# A nanobody against a bacterial TfoX N-terminal domain-containing protein

The target was a bacterial protein containing a TfoX N-terminal domain, and the sequence used may represent just one domain of it.

Target sequence: MPNIEAVWARIQEHESEEFHQIRGKAFHYGMFGGSIALSTTNQQIAKSDFEKALERVPLRNTVPVQDLRGPSYIYAILMDKRIRQNDW

The binder was a nanobody (VHH) of 119 residues.

Starting sequence: QVQLVESGGGLVQAGGSLRLSCAASGSISNLIQMGWYRQAPGKQRELVAAIDRHGFIIYADSVKGRFTISRDNAKNTVYLQMNSLKPGDTAVYYCNLKKKERGKPVDYWGQGTQVTVSS

Predicted complex (target, then binder):
């Protein structure tokens, strides 16, 4: 199980690439300090939110991360093959 | 290799305006974004504004509504229009270009231009 630093590096590697929410809505993100900024909302998601979500992978849906900021985006990113890389 | 040439910095009174320019040359394939960062003495370098290859724009909260980033794709140039300047905007401003090289993001930086806002 990779740590948050390794996973964050994967997230950085794929900024500006297209991702899809669980129902198919497309988005991309850009890196913004210790967070990501999302193309489809004014929300930002912190590295620490991803760290908390990483403790709960693999995710079947967005429910396990509903207490975090941007759960549909966290799900979409962490469960994408480019990010999970078969590690969860 | 990418070269970034910045211009437009200087001394200005509070409430005034400045326009920064940054022209990029060299190998600019696989662009991710261009933008502006700033660093005040004793502080970490922080993002001010960025515009990505899709036209998505990010601003720091401290500059929203006062600064405007724009890009001329034909000239590979980004601009930062800085209005309603405050003494807290005093910093060295750095142009940044981020692109992919061999599948990894790589940052290029300008030399920086001083912006000083007097009260």
């Amino acid at each position: 199980m990779p740590n948050i630093e390794a996973v964050w590096a994967r997230i950085q590697e794929h900024e500006s690439e297209e991702f899809h929410q669980i129902r198919g809505k497309a988005f991309h993100y850009g890196m913004f300090g210790g967070s990501i900024a999302l193309s489809t909302t004014n929300q930002q998601i912190a590295k620490s939110d991803f760290e908390k979500a990483l403790e709960r992978v693999p995710l079947r849906n967005t429910v396990p991360v509903q207490d975090l900021r941007g759960p549909s985006y966290i799900y979409a990113i962490l469960m994408d093959k480019r990010i999970r890389q078969n590690d969860w | 290799q990418v070269q970034l040439v910045e211009s437009g910095g200087g001394l200005v009174q509070a409430g005034g305006s400045l326009r920064l320019s940054c022209a990029a040359s060299g190998s600019i394939s696989n662009l991710i974004q261009m933008g502006w960062y700033r660093q005040a003495p004793g502080k970490q370098r922080e993002l001010v504004a960025a515009i990505d290859r899709h036209g998505f724009i990010i601003y720091a909260d401290s500059v929203k509504g006062r600064f405007t980033i724009s890009r001329d794709n034909a000239k590979n140039t980004v601009y930062l229009q800085m209005n309603s300047l405050k003494p807290g905007d005093t910093a060295v401003y750095y142009c940044n270009l981020k692109k992919k090289e061999r599948g990894k993001p790589v940052d290029y930086w300008g030399q920086g231009t001083q912006v000083t806002v007097s009260s």

The site ran from target Q12 and E13 in a helix, through a loop bearing E15, S16 and E17, to H28, S39 and the strand residues G30, M31, F32, A37 and L38. The binder's CDR3 faced the glutamates, while CDR2 covered S16, H28 and the strands. Both chains are numbered sequentially, without an antibody scheme.

All structures and binding outcomes here came from computation, not measurement. Each mutant was made from and compared with the baseline, the best design up to that point.

## N30G + P105N

N30G + P105N ranked better than the starting design and became the baseline. In CDR3, P105 had simply rested against target E13. Asparagine hydrogen-bonded to the backbone of target Q12 and used its own backbone to bond to E13, although binder K104 lost its salt bridge to that glutamate. Proline lacks a backbone NH, so replacing it plausibly allowed closer polar pairing. CDR1 position 30 had no lasting target contact in either form, but its contribution was not tested separately.

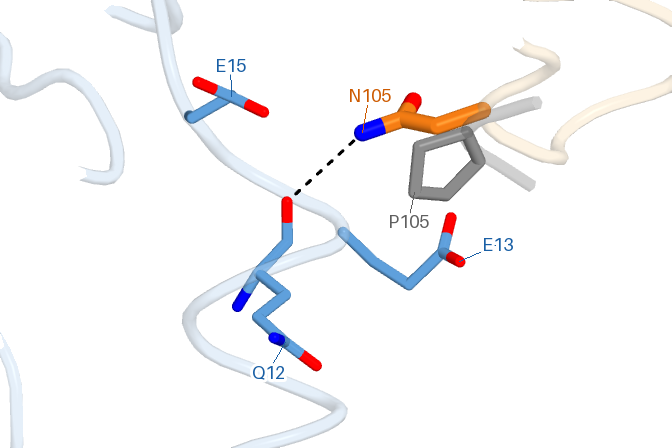
Binder P105N beside target Q12, E13 and E15, with the old side chain gray, the new one orange and target residues blue. Throughout, dashed lines are the polar contacts of just the one model drawn; the text counts only contacts that most of the models share.

## I58W + N105L

I58W + N105L ranked far worse, and no reliable complex was predicted. In CDR2, I58 had fitted against target G30, F32 and A37, where tryptophan may have been too bulky. Leucine also removed the polar side chain at 105, so either mutation could have been responsible.

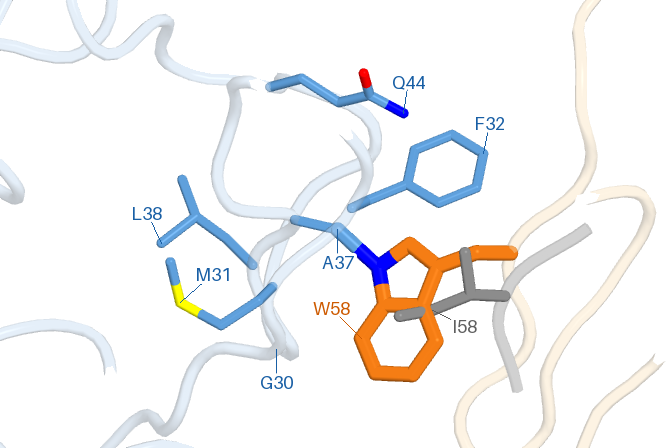
Binder I58W near target G30, F32 and A37.

## N105I

N105I alone was predicted to be very harmful. Isoleucine lay against target E13 but kept none of asparagine's hydrogen bonds to Q12 and E13. Nonpolar contact from a branched side chain was apparently a poor exchange for polar pairing at this end of the helix.

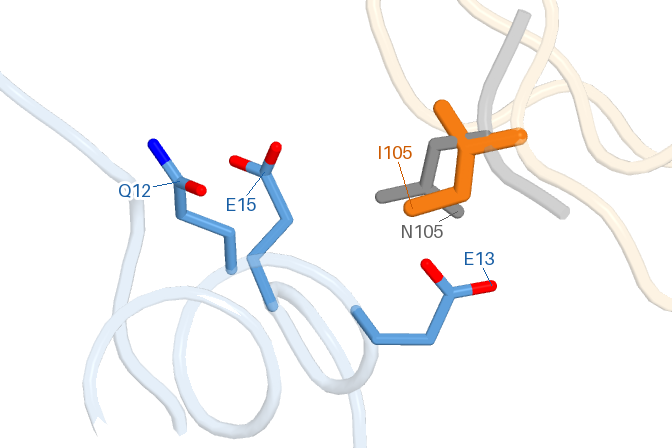
Binder N105I with target Q12, E13 and E15.

## K104L + N105P

The K104L + N105P mutant was expected to be a much weaker binder. CDR3 position 104 only grazed target E13, whether lysine or leucine. Restoring proline at 105 replaced the hydrogen bonds with simple packing on E13, the likelier cause, though losing a positive charge near an acidic surface may also have mattered.

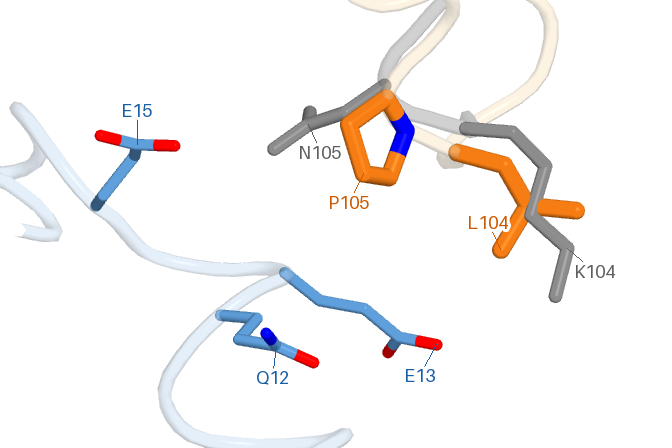
Binder K104L + N105P near target Q12, E13 and E15.

## R53Q + Y59L

R53Q + Y59L was predicted to be helpful, and both CDR2 mutations were carried forward. R53 had hydrogen-bonded to the side chain and backbone of target S16; glutamine kept only the side-chain bond. Binder H54 gained a bond to the S16 side chain, and K98 settled against target E15. Position 59 stayed at the fringe of target F32. The smaller glutamine may have let H54 approach the serine more favorably, but neither mutation was tested alone.

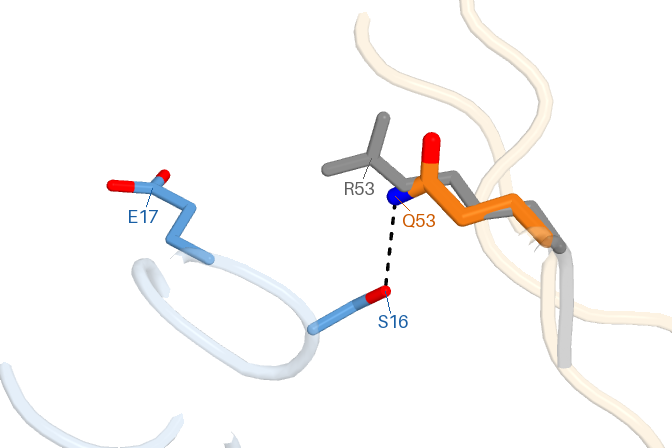
Binder R53Q beside target S16 and E17.

## L59I + N105Y

L59I + N105Y ranked well below the new baseline. Position 59 still only brushed target F32. Tyrosine at 105 lay against E13 and hydrogen-bonded to E15, as binder Q33 now did too, but asparagine's bonds to Q12 and E13 vanished. Binder H54 lost its bond to the S16 side chain, and K98 its packing on E15. The large ring may have shifted the surrounding interface.

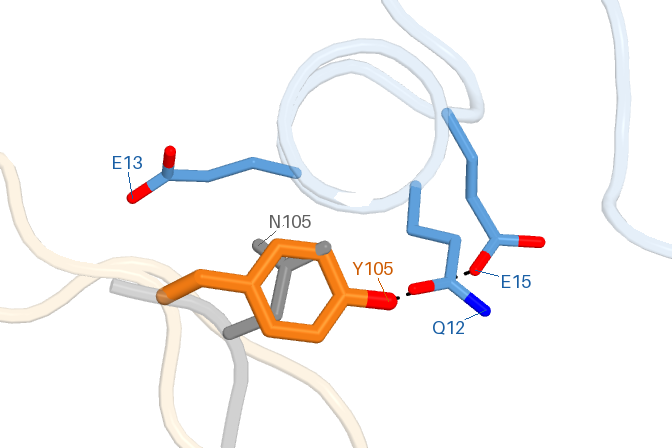
Binder N105Y with target Q12, E13 and E15.

## D52E + G103R

D52E + G103R was predicted to be severely harmful, leaving no dependable binding pose. D52 in CDR2 had hydrogen-bonded to target H28, and glutamate's extra methylene could have misplaced the carboxylate. G103, at the edge of target E13, may instead have supplied flexibility that CDR3 needed.

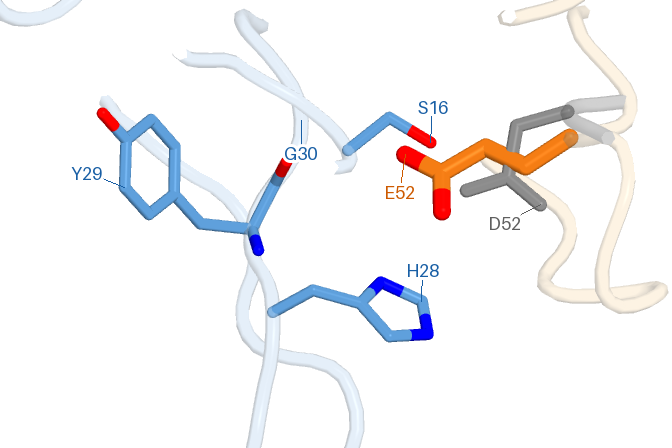
Binder D52E near target S16, H28, Y29 and G30.

## D52L + K104N

A much weaker binder was expected from D52L + K104N, which also lacked a credible pose. Leucine could not reproduce the hydrogen bond to target H28, while asparagine removed a charge at the margin of E13. Both replacements of D52 thus suggested a need for a short polar group, although each came with a second mutation.

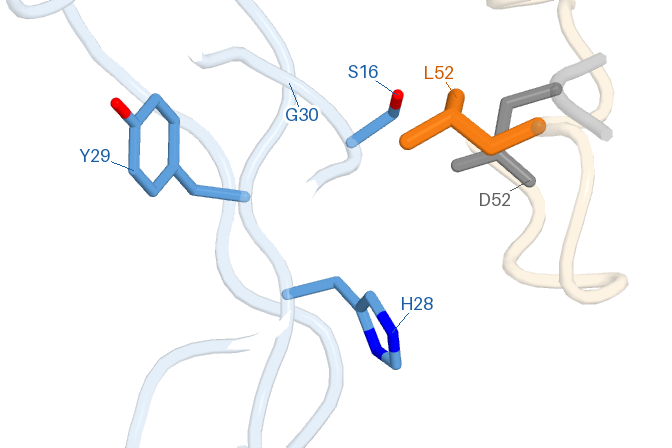
Binder D52L near target S16, H28, Y29 and G30.

## K104R + N105P

K104R + N105P ranked far worse. Arginine preserved the charge at 104 and, like lysine, scarcely met target E13. Proline again gave up the hydrogen bonds at 105, and binder K98 stopped packing against E15. Since the decline recurred with the charge intact, proline was the more plausible cause.

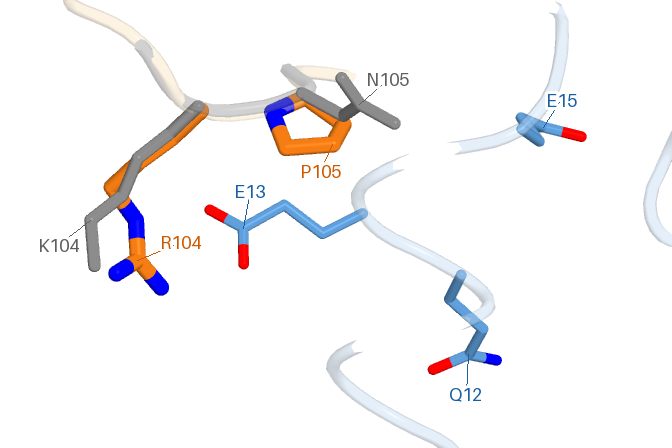
Binder K104R + N105P near target Q12, E13 and E15.

## I32M + N105Q

I32M + N105Q was expected to be a far weaker binder. Methionine in CDR1 remained marginal, skimming target E17 as well as E15 and S16. The longer amide at 105 kept the bond from its own backbone to E13 but lost those to the target backbone. Binder Q33 gained contact with E15, and D52 and Q53 with S16, while K98 lost its E15 salt bridge and H54 its bond to the S16 side chain. The rearranged network was apparently less favorable.

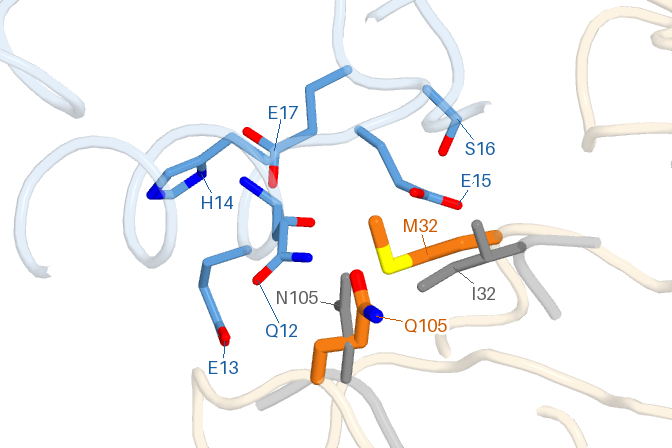
Binder I32M + N105Q along target residues Q12 to E17.

## I58D

On its own, I58D was predicted to be highly harmful, and the binder could no longer be placed with confidence. Isoleucine had covered target G30, F32 and A37. Burying a carboxylate on this nonpolar patch would cost it its water without supplying a charged partner, a likely explanation.

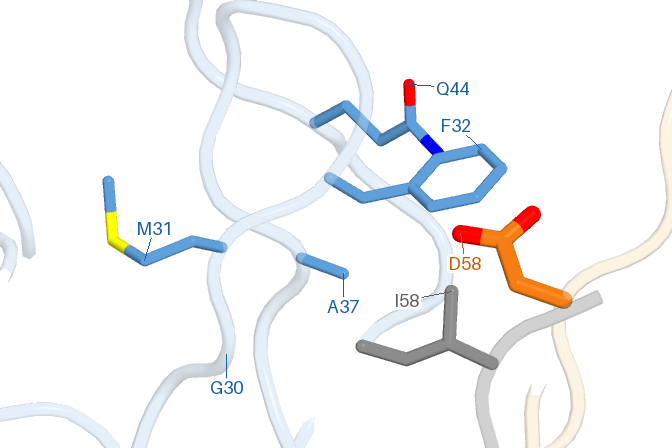
Binder I58D near target G30, F32 and A37.

## F56G + N105Y

F56G + N105Y fell far down the ranking and yielded no trustworthy complex. Glycine removed the CDR2 ring that had spanned target H28, A37, L38 and S39. Tyrosine at 105 had already appeared in a poorly ranked mutant, so the lost ring could not take all the blame.

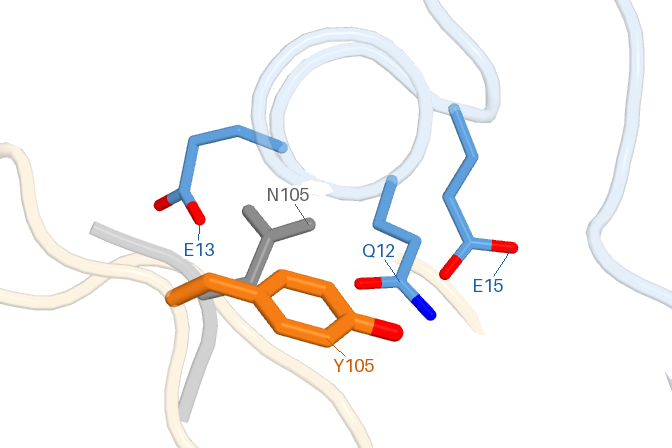
Binder N105Y, overlaid on the earlier design's pose, near target Q12, E13 and E15.

## Q33R

Q33R was expected to be a stronger binder and became the baseline. In CDR1, glutamine had hardly reached target E15. Arginine lay along that glutamate, formed a salt bridge with it and hydrogen-bonded to the backbone of target M31, while binder K98 gave up its own E15 salt bridge. The long side chain and broad guanidinium group probably helped by linking the acidic loop to the neighboring strand.

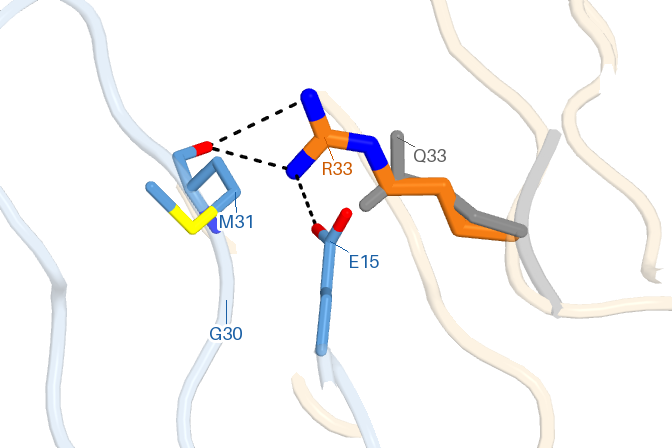
Binder Q33R with target E15, G30 and M31.

## K104R + N105M

K104R + N105M was predicted to be harmless, ranking about level with the baseline, and was not adopted. Position 104 remained peripheral. Methionine lost the bond to target Q12 but kept its backbone bond to E13 and packed against both E13 and E15. Binder K98 traded packing on E15 for a salt bridge. These gains may have offset the loss, so asparagine was not indispensable, at least with R33 present.

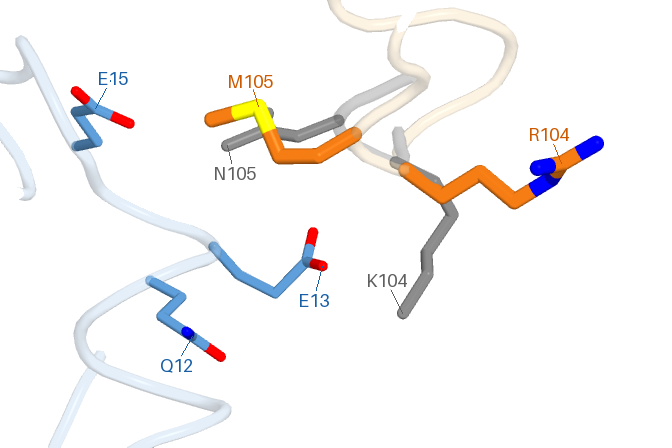
Binder K104R + N105M near target Q12, E13 and E15.

## I32Y + K100I

I32Y + K100I ranked much worse, with no convincing pose. K100 in CDR3 had hydrogen-bonded to the backbone of target E13 and formed a salt bridge with E17; an isoleucine side chain could do neither. Tyrosine may also have crowded target E15, where I32 had packed.

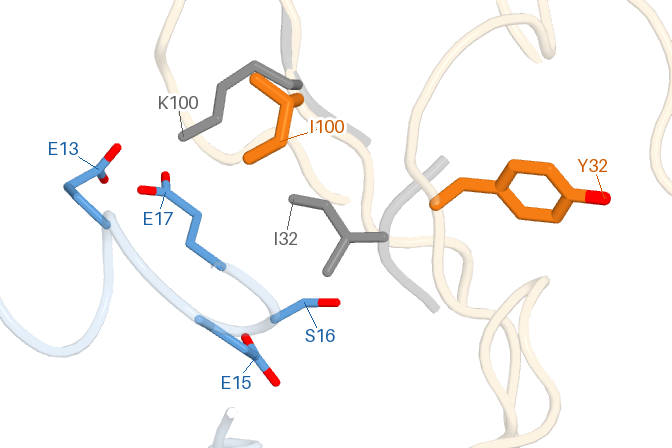
Binder I32Y + K100I, overlaid on the earlier design's pose, near target E13, E15, S16 and E17.

## F56L + I58V

F56L + I58V was predicted to be strongly harmful, although both positions stayed hydrophobic. Leucine met target Y29 instead of H28, A37, L38 and S39. Valine retained F32 but lost G30 and A37. Farther away, binder R33 and N105 stopped packing on E15 and E13, respectively. The smaller pair seemingly could not cover the strand surface.

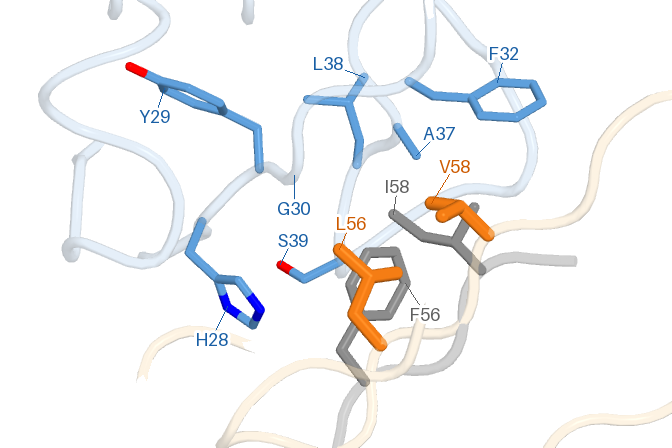
Binder F56L + I58V against target H28, Y29, G30, F32 and A37 to S39.

## R33K + K100F

R33K + K100F was expected to be a substantially weaker binder. Lysine at 33 kept the packing and salt bridge with target E15 but lost the bond to M31. Phenylalanine at 100 made no persistent contact, abandoning E13 and E17. Nearby, K98 regained its E15 salt bridge, I32 and K98 lost packing there, and N105 switched from the Q12 backbone to that of E13. Positive charge at 33 was not enough here, though the loss of K100 may have weighed more.

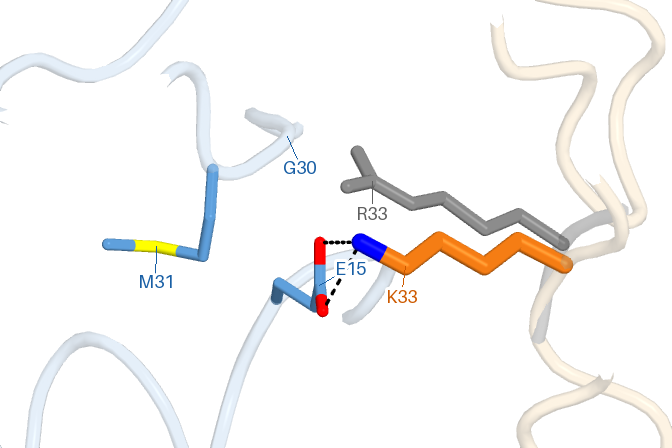
Binder R33K with target E15, G30 and M31.

## H54T

H54T ranked worse and was set aside. Threonine still touched target H28 but lost histidine's hydrogen bonds to the side chain and backbone of S16, and binder Q53 released S16 too. The shorter side chain probably could not span H28 and S16 as the imidazole had.

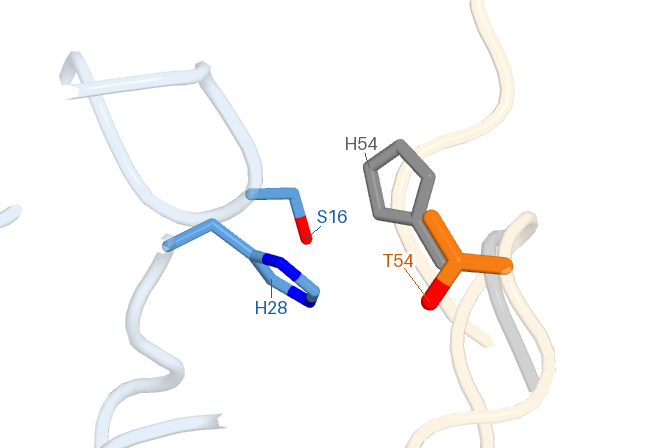
Binder H54T with target S16 and H28.

## The final design

The best design carried N30G + Q33R + R53Q + Y59L + P105N. It ranked far better than the start, and its interface was predicted with confidence.

Final sequence: QVQLVESGGGLVQAGGSLRLSCAASGSISGLIRMGWYRQAPGKQRELVAAIDQHGFIILADSVKGRFTISRDNAKNTVYLQMNSLKPGDTAVYYCNLKKKERGKNVDYWGQGTQVTVSS

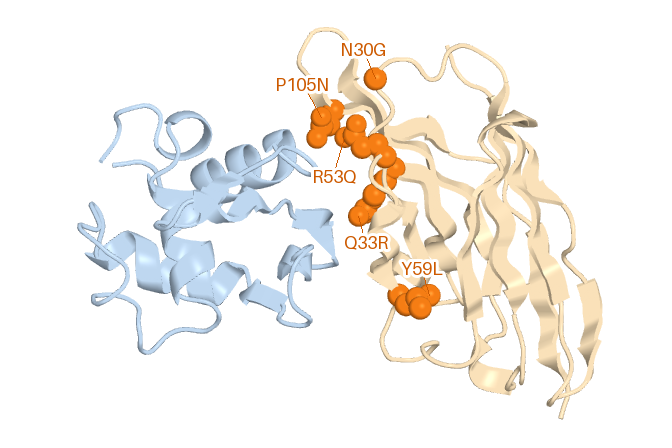
The final complex, with the target pale blue, the binder pale orange and side chains that differ from the start as orange spheres.

## What the predictions favored

On the target's strands, the predictions favored a close nonpolar fit: binder F56 across H28 and A37 to S39, and I58 over G30, F32 and A37, with framework L47 also on F32. Charge at 58 fared badly, as did paired mutations that enlarged 58 or shrank either position.

Around target S16 and H28, they favored polar groups of suitable reach: binder D52, Q53 and H54. Only for H54 did a single mutation show this.

At the glutamates, they favored long, positive side chains. Binder R33 linked E15 to the M31 backbone, and K100 linked E17 to the E13 backbone, with I32 and K98 packing on E15. Both mutants with a hydrophobic residue at 100 ranked far worse, though each carried another mutation.

At the end of the helix, they favored binder N105, hydrogen-bonded to target Q12 and E13. Methionine was tolerated in one setting, but isoleucine was a choice to avoid, and mutants that introduced proline, leucine, tyrosine or glutamine there all ranked far below their baselines.